A nanobody against a fungal ACB domain-containing protein

How can a binder grip a surface where oily side chains lie among charges of both signs? That is the problem posed by this site on an ACB domain-containing protein from leotiomyceta, which mixes leucines and aromatic rings with lysines, aspartates and glutamates. The binder is a nanobody (VHH), with three variable loops, CDR1 to CDR3. All structures and binding effects here are computed estimates that experiments would have to confirm.

Target sequence: MPVPKTPEFEAAVVASRKLVSKPSDDELLEMYALFKQGTQDPPFEEAPKPGTFDFKGKYKHSSWKKLVDEGLSPEDAQIKYVELIEKLKEKYGYDEGKEPEQVGGK

Starting nanobody: DVQLVESGGGVVQPGGSLRLSCVASGYTSSLSSMGWYRQAPGKEREKVAHIDLLDRISYADSAKGRFTISRDESKNTVYLQMNSLRPEDTAAYYCRAYDYSLSKTYWGQGTLVTVSS

Co-folded model of the target and the binder:
């Protein structure tokens, strides 16, 4: 069942799309894992597993599994997500007037 | 090793359109990011468009509203649709890819785009 999003978490998701410079791949994977753990939509055990040659999917899956194995609650994942985005805003710059980056889904 | 081969460049009139393709071959089906850069004579290479590990797309200001990047992972191909071309878009266009697991950047050899009457 989906976990309710706090207002702080929702704001952080919007802000994550307005960074001036791009985060590293490690930081992107951390953002992904915290978002998935924080929302549980779907829960990890119901999520599709990546195919053998889907290396991007494997990196995403492993990053999320690490949080699951550590026992991170969805509520704490949302808090850590907010903290991560604040750190990335300082590191990479933040432009409130920027149009949010598109997610590549159709 | 990954090899990137660009195509689709050519000569076009101002206001015209071109679609660039970059096919990645070798060990590649999940390159973490891909993008397009360009270099005009006497200028530094600059980013044009990029798709990252989370499939987030970004454009240089000079490209916004006119260019569209897309990726077909099943074909290991990234595209750049360029519309409303201007003479200042004249440049060599290079495909760039990054493999996160190897921490390795790959560049194509480029395809030339010339926008003139």
């Amino acid at each position: 069942m989906p976990v309710p999003k706090t207002p702080e978490f929702e704001a952080a998701v919007v802000a994550s799309r307005k960074l001036v410079s791009k985060p590293s791949d490690d930081e992107l994977l951390e953002m992904y894992a915290l978002f998935k753990q924080g929302t549980q939509d779907p829960p990890f055990e119901e999520a599709p597993k990546p195919g053998t040659f889907d290396f991007k999917g494997k990196y995403k899956h492993s990053s999320w599994k690490k949080l699951v194995d550590e026992g991170l609650s969805p509520e704490d994942a949302q808090i850590k997500y907010v903290e991560l985005i604040e750190k990335l805003k300082e590191k990479y710059g933040y432009d409130e007037g920027k149009e949010p980056e598109q997610v590549g889904g159709k | 090793d990954v090899q990137l081969v660009e195509s689709g460049g050519g000569v076009v009139q101002p206001g015209g359109s071109l679609r660039l393709s970059c096919v990645a071959s070798g060990y590649t089906s999940s390159l973490s990011s891909m993008g397009w850069y360009r270099q005009a004579p006497g200028k530094e290479r600059e980013k044009v468009a990029h798709i990252d590990l989370l499939d987030r797309i970004s454009y240089a200001d000079s490209a916004k509203g006119r260019f569209t990047i897309s990726r077909d992972e099943s074909k290991n191909t990234v595209y750049l649709q360029m519309n409303s071309l201007r003479p200042e878009d004249t440049a060599a266009y290079y495909c760039r890819a990054y493999d996160y697991s190897l921490s390795k950047t790959y560049w194509g050899q480029g395809t030339l785009v010339t926008v003139s009457s």

Residues are numbered sequentially along each chain, without an antibody numbering scheme. Substitutions are always in the binder. Each candidate is built from and compared with the reference, the best design so far, which at first is the starting nanobody.

1. Q: Is the p.Asp55Glu/p.Asp99Glu version predicted to be a better binder than the reference?

A: No, a far poorer one, and it is not carried forward. Binder Asp55, in CDR2, forms a salt bridge with target Lys56 and a backbone hydrogen bond with target Gly104, while Asp99, in CDR3, has no steady contact. The candidate cannot be placed reliably on the target. Both substitutions keep the charge and add one carbon, so reach may matter, though neither is tested alone.

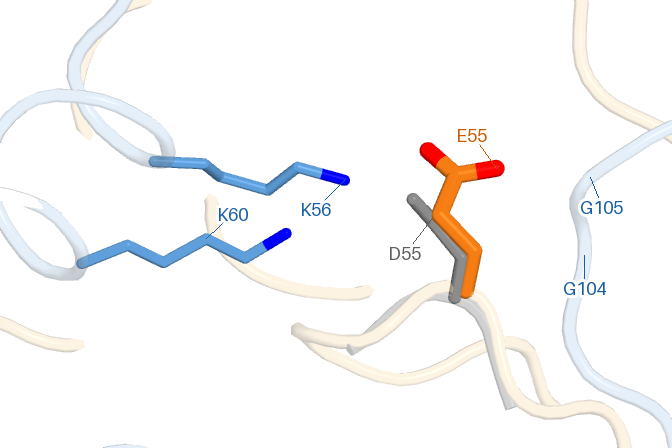
Binder p.Asp55Glu, overlaid on the reference pose near target Lys56, Lys60 and Gly104, with the old side chain gray, the new one orange and target residues blue. The close-ups each come from a single predicted structure, whose polar contacts are dashed; the discussion ignores those that don't recur across predictions.

2. Q: Where does p.Ser29Gly/p.Asp52Ser/p.Leu54Phe/p.Asp55Thr land relative to the reference?

A: Far below it in the prediction, so the reference stays. In CDR2, Asp52 and Asp55 pair with target Lys22 and Lys56, and Leu54 rests against target Leu28 and Tyr32. Ser29, in CDR1, only grazes target Phe55. No trustworthy binding arrangement emerges. Removing both acids is a plausible cause, as is crowding by the phenylalanine ring.

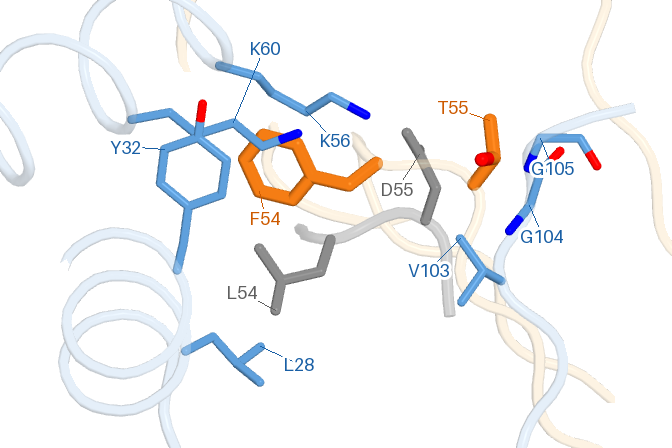
Binder p.Leu54Phe and p.Asp55Thr, overlaid on the reference pose near target Leu28, Tyr32 and Lys56.

3. Q: How does p.Leu54Glu/p.Asp55Asn/p.Arg56Asn/p.Ser101Arg stack up against the reference on binding?

A: It is predicted to fall far behind and is dropped. The model finds no convincing fit. Glutamate brings charge to binder position 54, which faces target Leu28 and Tyr32, and asparagine at 55 cannot keep the salt bridge. Also replaced are Arg56, hydrogen bonded to the backbone of target Ser16, and CDR3 Ser101, bonded to target Tyr59. Their separate effects are unknown.

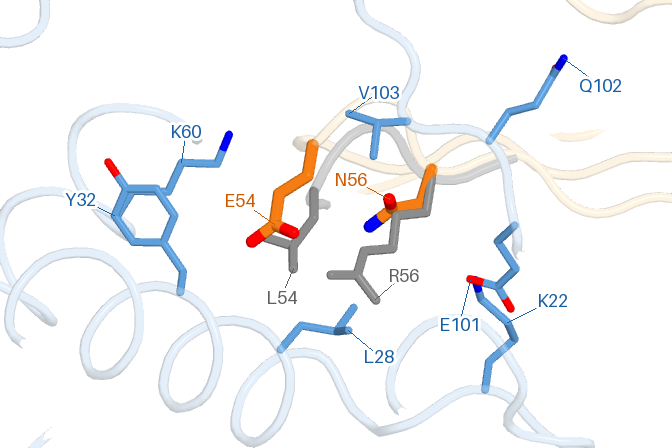
Binder p.Arg56Asn and p.Leu54Glu, overlaid on the reference pose near target Lys22, Leu28, Tyr32 and Glu101.

4. Q: Is p.Tyr27Val/p.Ser30Phe/p.Asp52Trp/p.Leu53Glu expected to bind better than the reference?

A: No, much worse, with no dependable pose, and it is set aside. Binder Leu53 lies against target Asp25, Leu29 and Lys56, so glutamate there would meet both an acid and an oily side chain. Tryptophan at 52 gives up the pairing with target Lys22. In CDR1, a large ring replaces Ser30 beside target Phe55 and Lys56, while Tyr27 has no lasting contact to lose. Repulsion and crowding could both contribute.

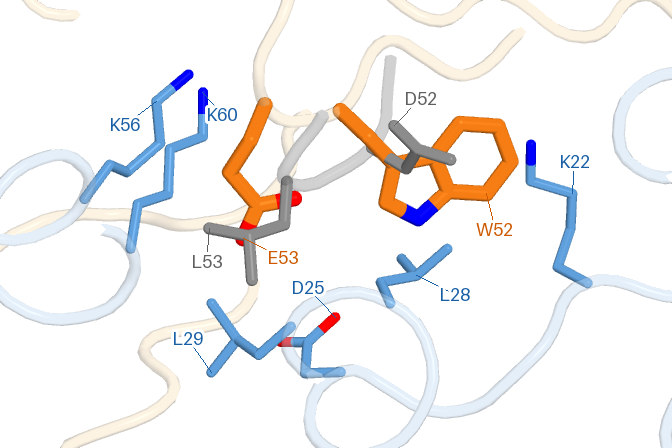
Binder p.Leu53Glu and p.Asp52Trp, overlaid on the reference pose near target Lys22, Asp25, Leu28 and Leu29.

5. Q: Where does p.Ser29Glu/p.Leu31Ile/p.Ile57Arg/p.Ser101Val land relative to the reference?

A: Far below it by computation, so nothing is kept. Binder Ser29 and Leu31 only brush target Phe55 and Lys56, respectively. Ile57, in CDR2, shares a backbone hydrogen bond with target Gln102, and Ser101 bonds to target Tyr59 through a hydroxyl that valine lacks. The candidate's placement is uncertain, and these contacts do not single out a cause.

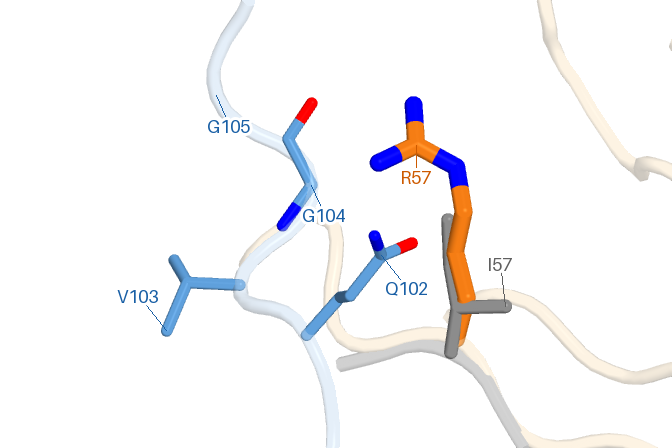
Binder p.Ile57Arg, overlaid on the reference pose near target Gln102, Val103 and Gly104.

6. Q: How does p.Tyr100Arg stack up against the reference on binding?

A: It is predicted to trail far behind, and tyrosine stays. Binder Tyr100, in CDR3, nestles against target Asp25, Asp26, Leu29 and Tyr59 and hydrogen bonds to Asp26. Arginine might seem suited to those acids, yet this substitution alone leaves no reliable pose. The spot appears to favor a broad ring with a polar tip over a flexible positive side chain.

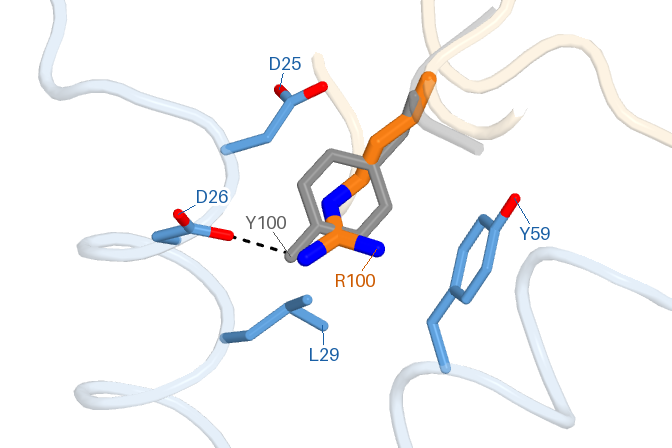
Binder p.Tyr100Arg beside target Asp25, Asp26, Leu29 and Tyr59.

7. Q: Is the p.Ser30Ile/p.Ser32Leu version predicted to be a better binder than the reference?

A: No, a much poorer one, and the reference is unchanged. In CDR1, Ser30 sits against target Phe55 and Lys56, and Ser32 hydrogen bonds to target Asp25. Both become larger and nonpolar, and the model cannot settle on a fit. Leucine cannot supply that side-chain hydrogen bond, but the pair does not reveal which substitution costs more.

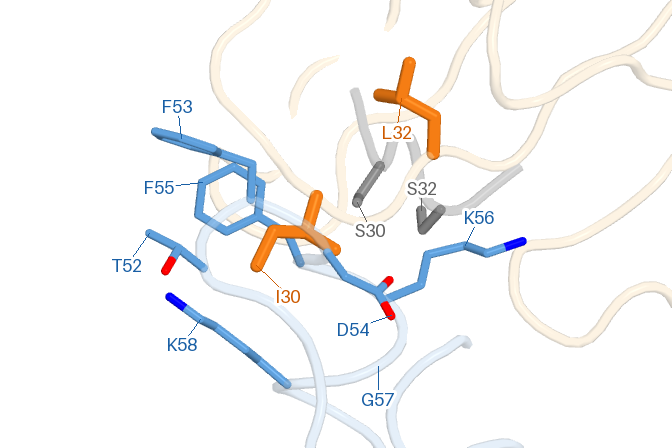
Binder p.Ser30Ile and p.Ser32Leu, overlaid on the reference pose near target Asp54, Phe55 and Lys56.

8. Q: Where does p.Ser29Arg/p.Ser32Thr/p.Tyr100Met/p.Ser101Trp land relative to the reference?

A: Far below it in the model, so it is discarded. Some contacts grow: Arg29 leans on target Phe55, Thr32 keeps the bond to target Asp25 while reaching Tyr59, and binder His50 meets target Lys22. However, Met100 retains only target Asp25 and Leu29, losing Asp26 and Tyr59, and Trp101 touches target Tyr59 without serine's hydrogen bond. Given candidate 6, the missing tyrosine is the leading suspect.

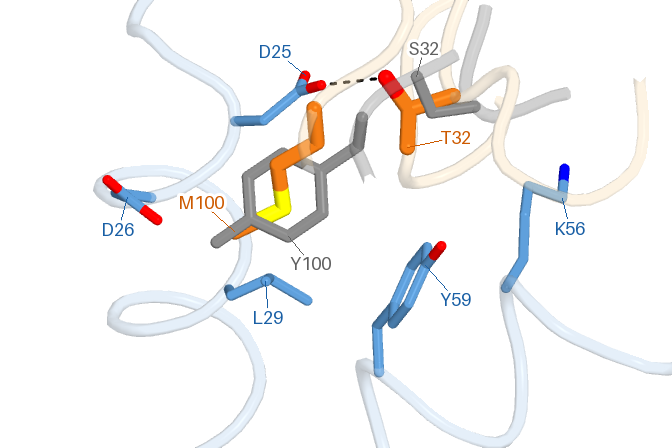
Binder p.Tyr100Met and p.Ser32Thr beside target Asp25, Asp26, Leu29 and Tyr59.

9. Q: How does p.Leu31Phe/p.Leu53Ile/p.Ile57Leu/p.Ser101Arg stack up against the reference on binding?

A: It is predicted to come out ahead and becomes the reference. Ile53 keeps leucine's contacts and adds target Leu28. Leu57 preserves the backbone bond to target Gln102 while also resting against Gln102 and Gly104. Arg101 lies against target Tyr59 in place of a hydrogen bond, and Phe31, like leucine, scarcely reaches target Lys56. A closer nonpolar fit in CDR2 may explain the gain, but the credit belongs to the set.

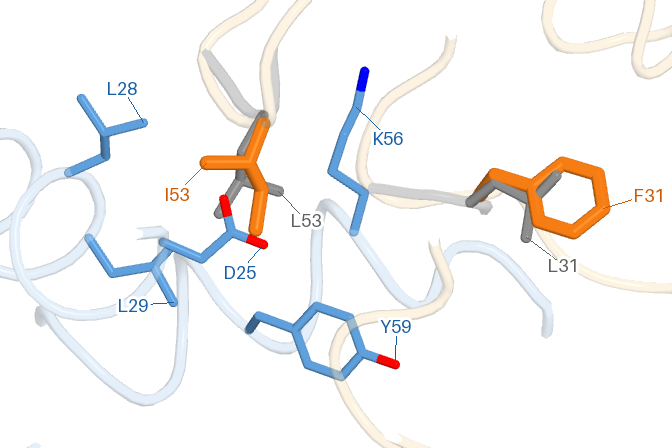
Binder p.Leu53Ile and p.Leu31Phe beside target Asp25, Leu28, Leu29 and Lys56.

10. Q: Is the p.Tyr98Arg version expected to be a better binder than the reference?

A: Yes, it is the better binder in the prediction, and it becomes the reference. Binder Tyr98, in CDR3, makes only glancing contact with target Asp25, whereas Arg98 forms a salt bridge with it. That pairing probably accounts for the gain. Unlike the same exchange at position 100, this one sacrifices very little contact to introduce the charge.

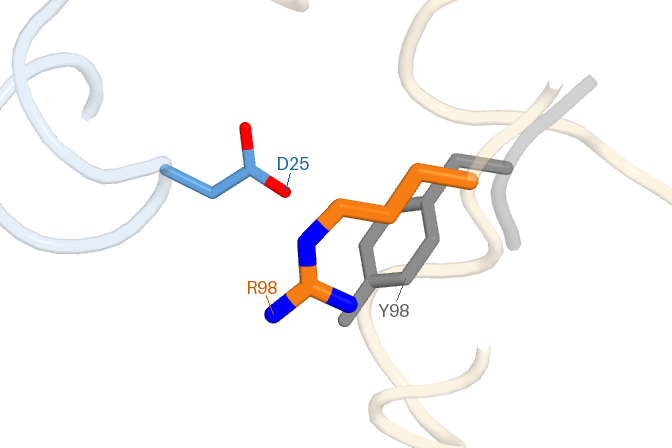
Binder p.Tyr98Arg beside target Asp25.

11. Q: Where does p.Arg56Glu land relative to the reference?

A: Far below it in predicted binding, so arginine stays. Binder Arg56 hydrogen bonds to target Ser16, including its backbone. Glu56 instead pairs with target Lys22 but sits near the like charge of target Glu101. Binder Asp52 is no longer close to that acid, yet the backbone bonds from binder Asp55 to target Gly104 and binder Leu57 to target Gln102 disappear. The new salt bridge seems too little to offset the lost alignment with the target's C-terminal strand.

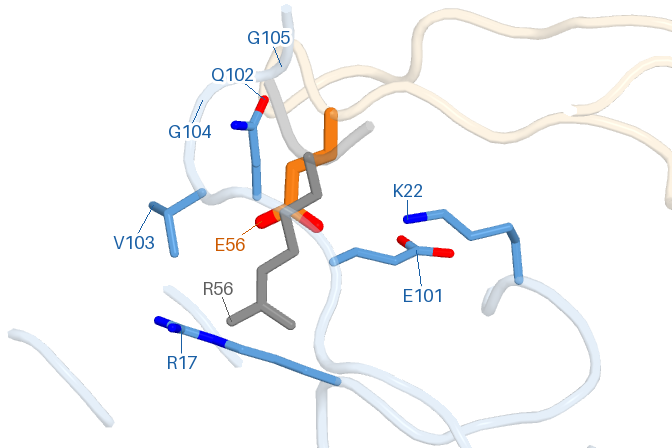
Binder p.Arg56Glu beside target Lys22, Glu101, Gln102 and Gly104.

12. Q: How does p.Ser32Trp stack up against the reference on binding?

A: It is predicted to fall behind and is not kept. Binder Ser32 now only skims target Asp25 and Lys56, while tryptophan presses against target Phe55, Lys56 and Tyr59. Binder Ser29 gains a bond to the backbone of target Phe53, and Arg101 reaches target Phe55. But binder Asp55 loses its salt bridge with target Lys56, suggesting that the bulky ring disturbs a pairing worth more than the added contact.

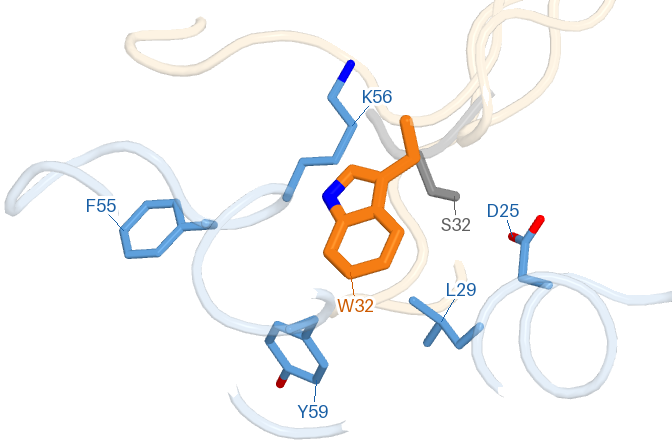
Binder p.Ser32Trp beside target Asp25, Phe55, Lys56 and Tyr59.

13. Q: Is the p.Leu57Ala version predicted to be a better binder than the reference?

A: No, a poorer one, so leucine remains. Alanine keeps the backbone hydrogen bond to target Gln102 but loses leucine's contact with target Gly104. The side chain therefore seems to contribute in its own right, perhaps by covering the strand where glycine leaves it exposed.

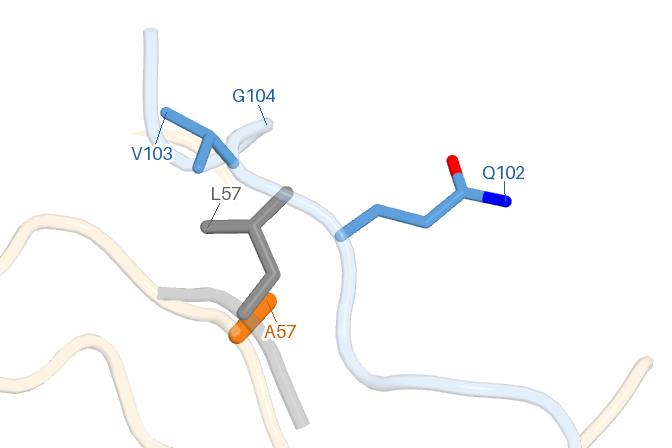
Binder p.Leu57Ala beside target Gln102, Val103 and Gly104.

14. Q: Where does p.Ser30Ile/p.Leu54Ile land relative to the reference?

A: Above it in the prediction, making it the new reference. Ile30 turns serine's faint contacts into firmer ones with target Asp54 and Lys56. Ile54 stays against target Leu28 and Tyr32 but leaves Lys60. Binder Ser29 gains hydrogen bonds to the backbone of target Phe53 and Phe55, binder Ile51 meets target Gly105, and binder Asp52 packs less closely with target Lys22. CDR1 may be better seated, though neither substitution is isolated. Since Ile30 is tolerated here, Leu32 looks the likelier problem in candidate 7, albeit on a different background.

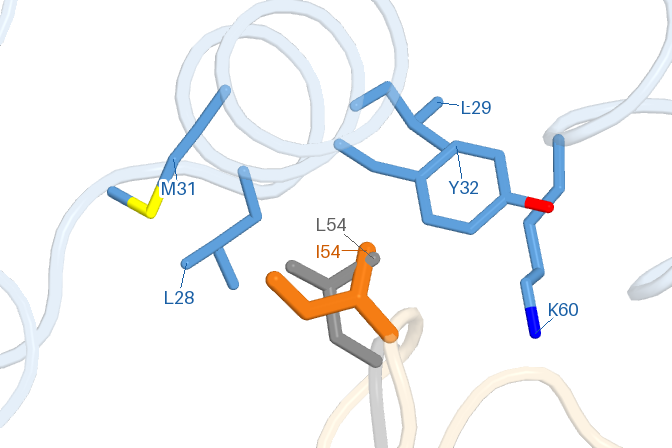
Binder p.Leu54Ile beside target Leu28, Tyr32 and Lys60.

15. Q: How does p.Ile30Val/p.His50Val/p.Ile53Val/p.Ile54Pro stack up against the reference on binding?

A: It is computed to lag far behind, without a credible pose, and is dropped. Valine shortens Ile30, beside target Asp54 and Lys56, and Ile53, against target Asp25, Leu28 and Leu29. It also replaces CDR2 His50, which hardly reaches target Lys22. Proline constrains the backbone where Ile54 meets target Leu28 and Tyr32. Looser packing and a distorted loop are both possible causes.

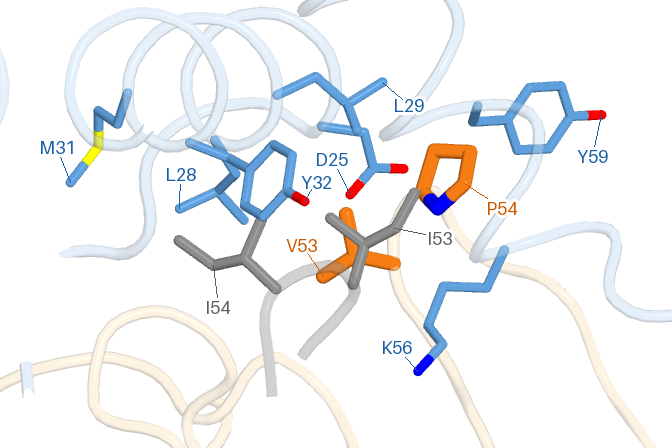
Binder p.Ile53Val and p.Ile54Pro, overlaid on the reference pose near target Asp25, Leu28, Leu29 and Tyr32.

16. Q: Is p.Ser32Gly/p.Ser58Lys/p.Asp99Gln/p.Tyr100Pro expected to bind better than the reference?

A: No, far worse, and the reference stands. Pro100 keeps only target Tyr59, abandoning Asp25, Asp26 and Leu29. In CDR2, Lys58 trades serine's contact with target Glu101 for a bond to the backbone of target Val20, near the like charge of target Lys98. Positions 32 and 99 make little contact before or after. Binder Asp52, Leu57 and Glu73 gain some packing, but Ser29 loses its hydrogen bonds and Ile30 leaves target Asp54. Losing Tyr100 is again a likely contributor.

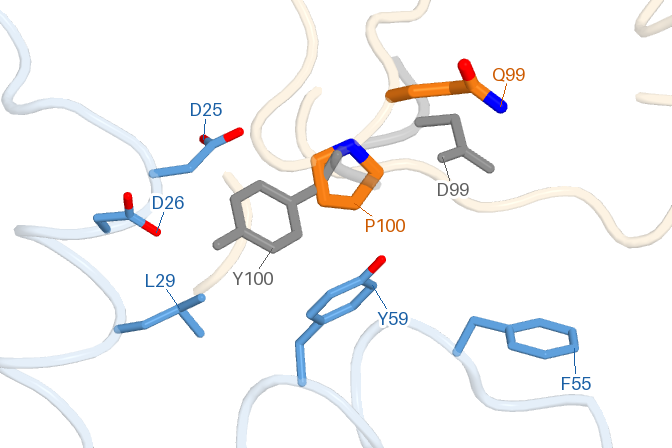
Binder p.Tyr100Pro and p.Asp99Gln beside target Asp25, Asp26, Leu29 and Tyr59.

The best design overall is candidate 14, which has a confidently modelled interface and is predicted to bind far better than the start. It carries p.Ser30Ile/p.Leu31Phe/p.Leu53Ile/p.Leu54Ile/p.Ile57Leu/p.Tyr98Arg/p.Ser101Arg.

Final nanobody: DVQLVESGGGVVQPGGSLRLSCVASGYTSIFSSMGWYRQAPGKEREKVAHIDIIDRLSYADSAKGRFTISRDESKNTVYLQMNSLRPEDTAAYYCRARDYRLSKTYWGQGTLVTVSS

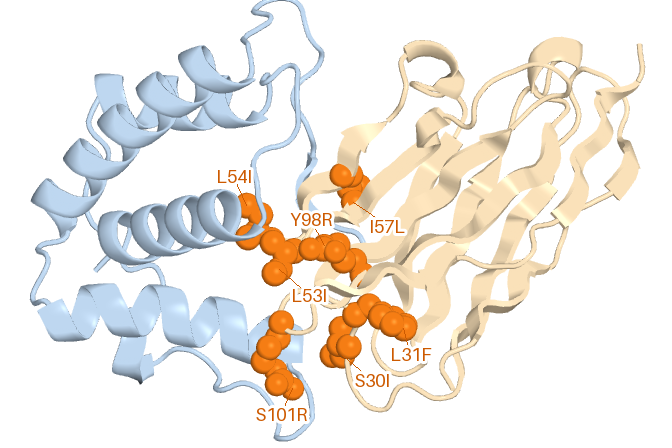
The whole final complex, with the target pale blue, the binder pale orange and side chains that differ from the start as orange spheres.

What does this target want from a binder? The predictions favor branched nonpolar side chains at binder positions 53 and 54, covering target Leu28, Leu29 and Tyr32. Around them they favor matched charges: binder Asp52 with target Lys22, binder Asp55 with target Lys56 and Lys60, framework Glu73 with target Lys56, and binder Arg98 with target Asp25. Single substitutions give the clearest support for tyrosine at 100, arginine at 98 and 56, and leucine over alanine at 57, where CDR2 runs along the target's strand. Ile30 and Arg101 have support only in combination.

The predictions disfavor replacing Tyr100, reversing the charge at 56 and placing a bulky residue at 32. Every candidate that alters Asp52 or Asp55, or puts an acid at 53 or 54, also fares badly, though always alongside other substitutions. Added contact appears most useful when it leaves the existing salt bridges and backbone hydrogen bonds in place.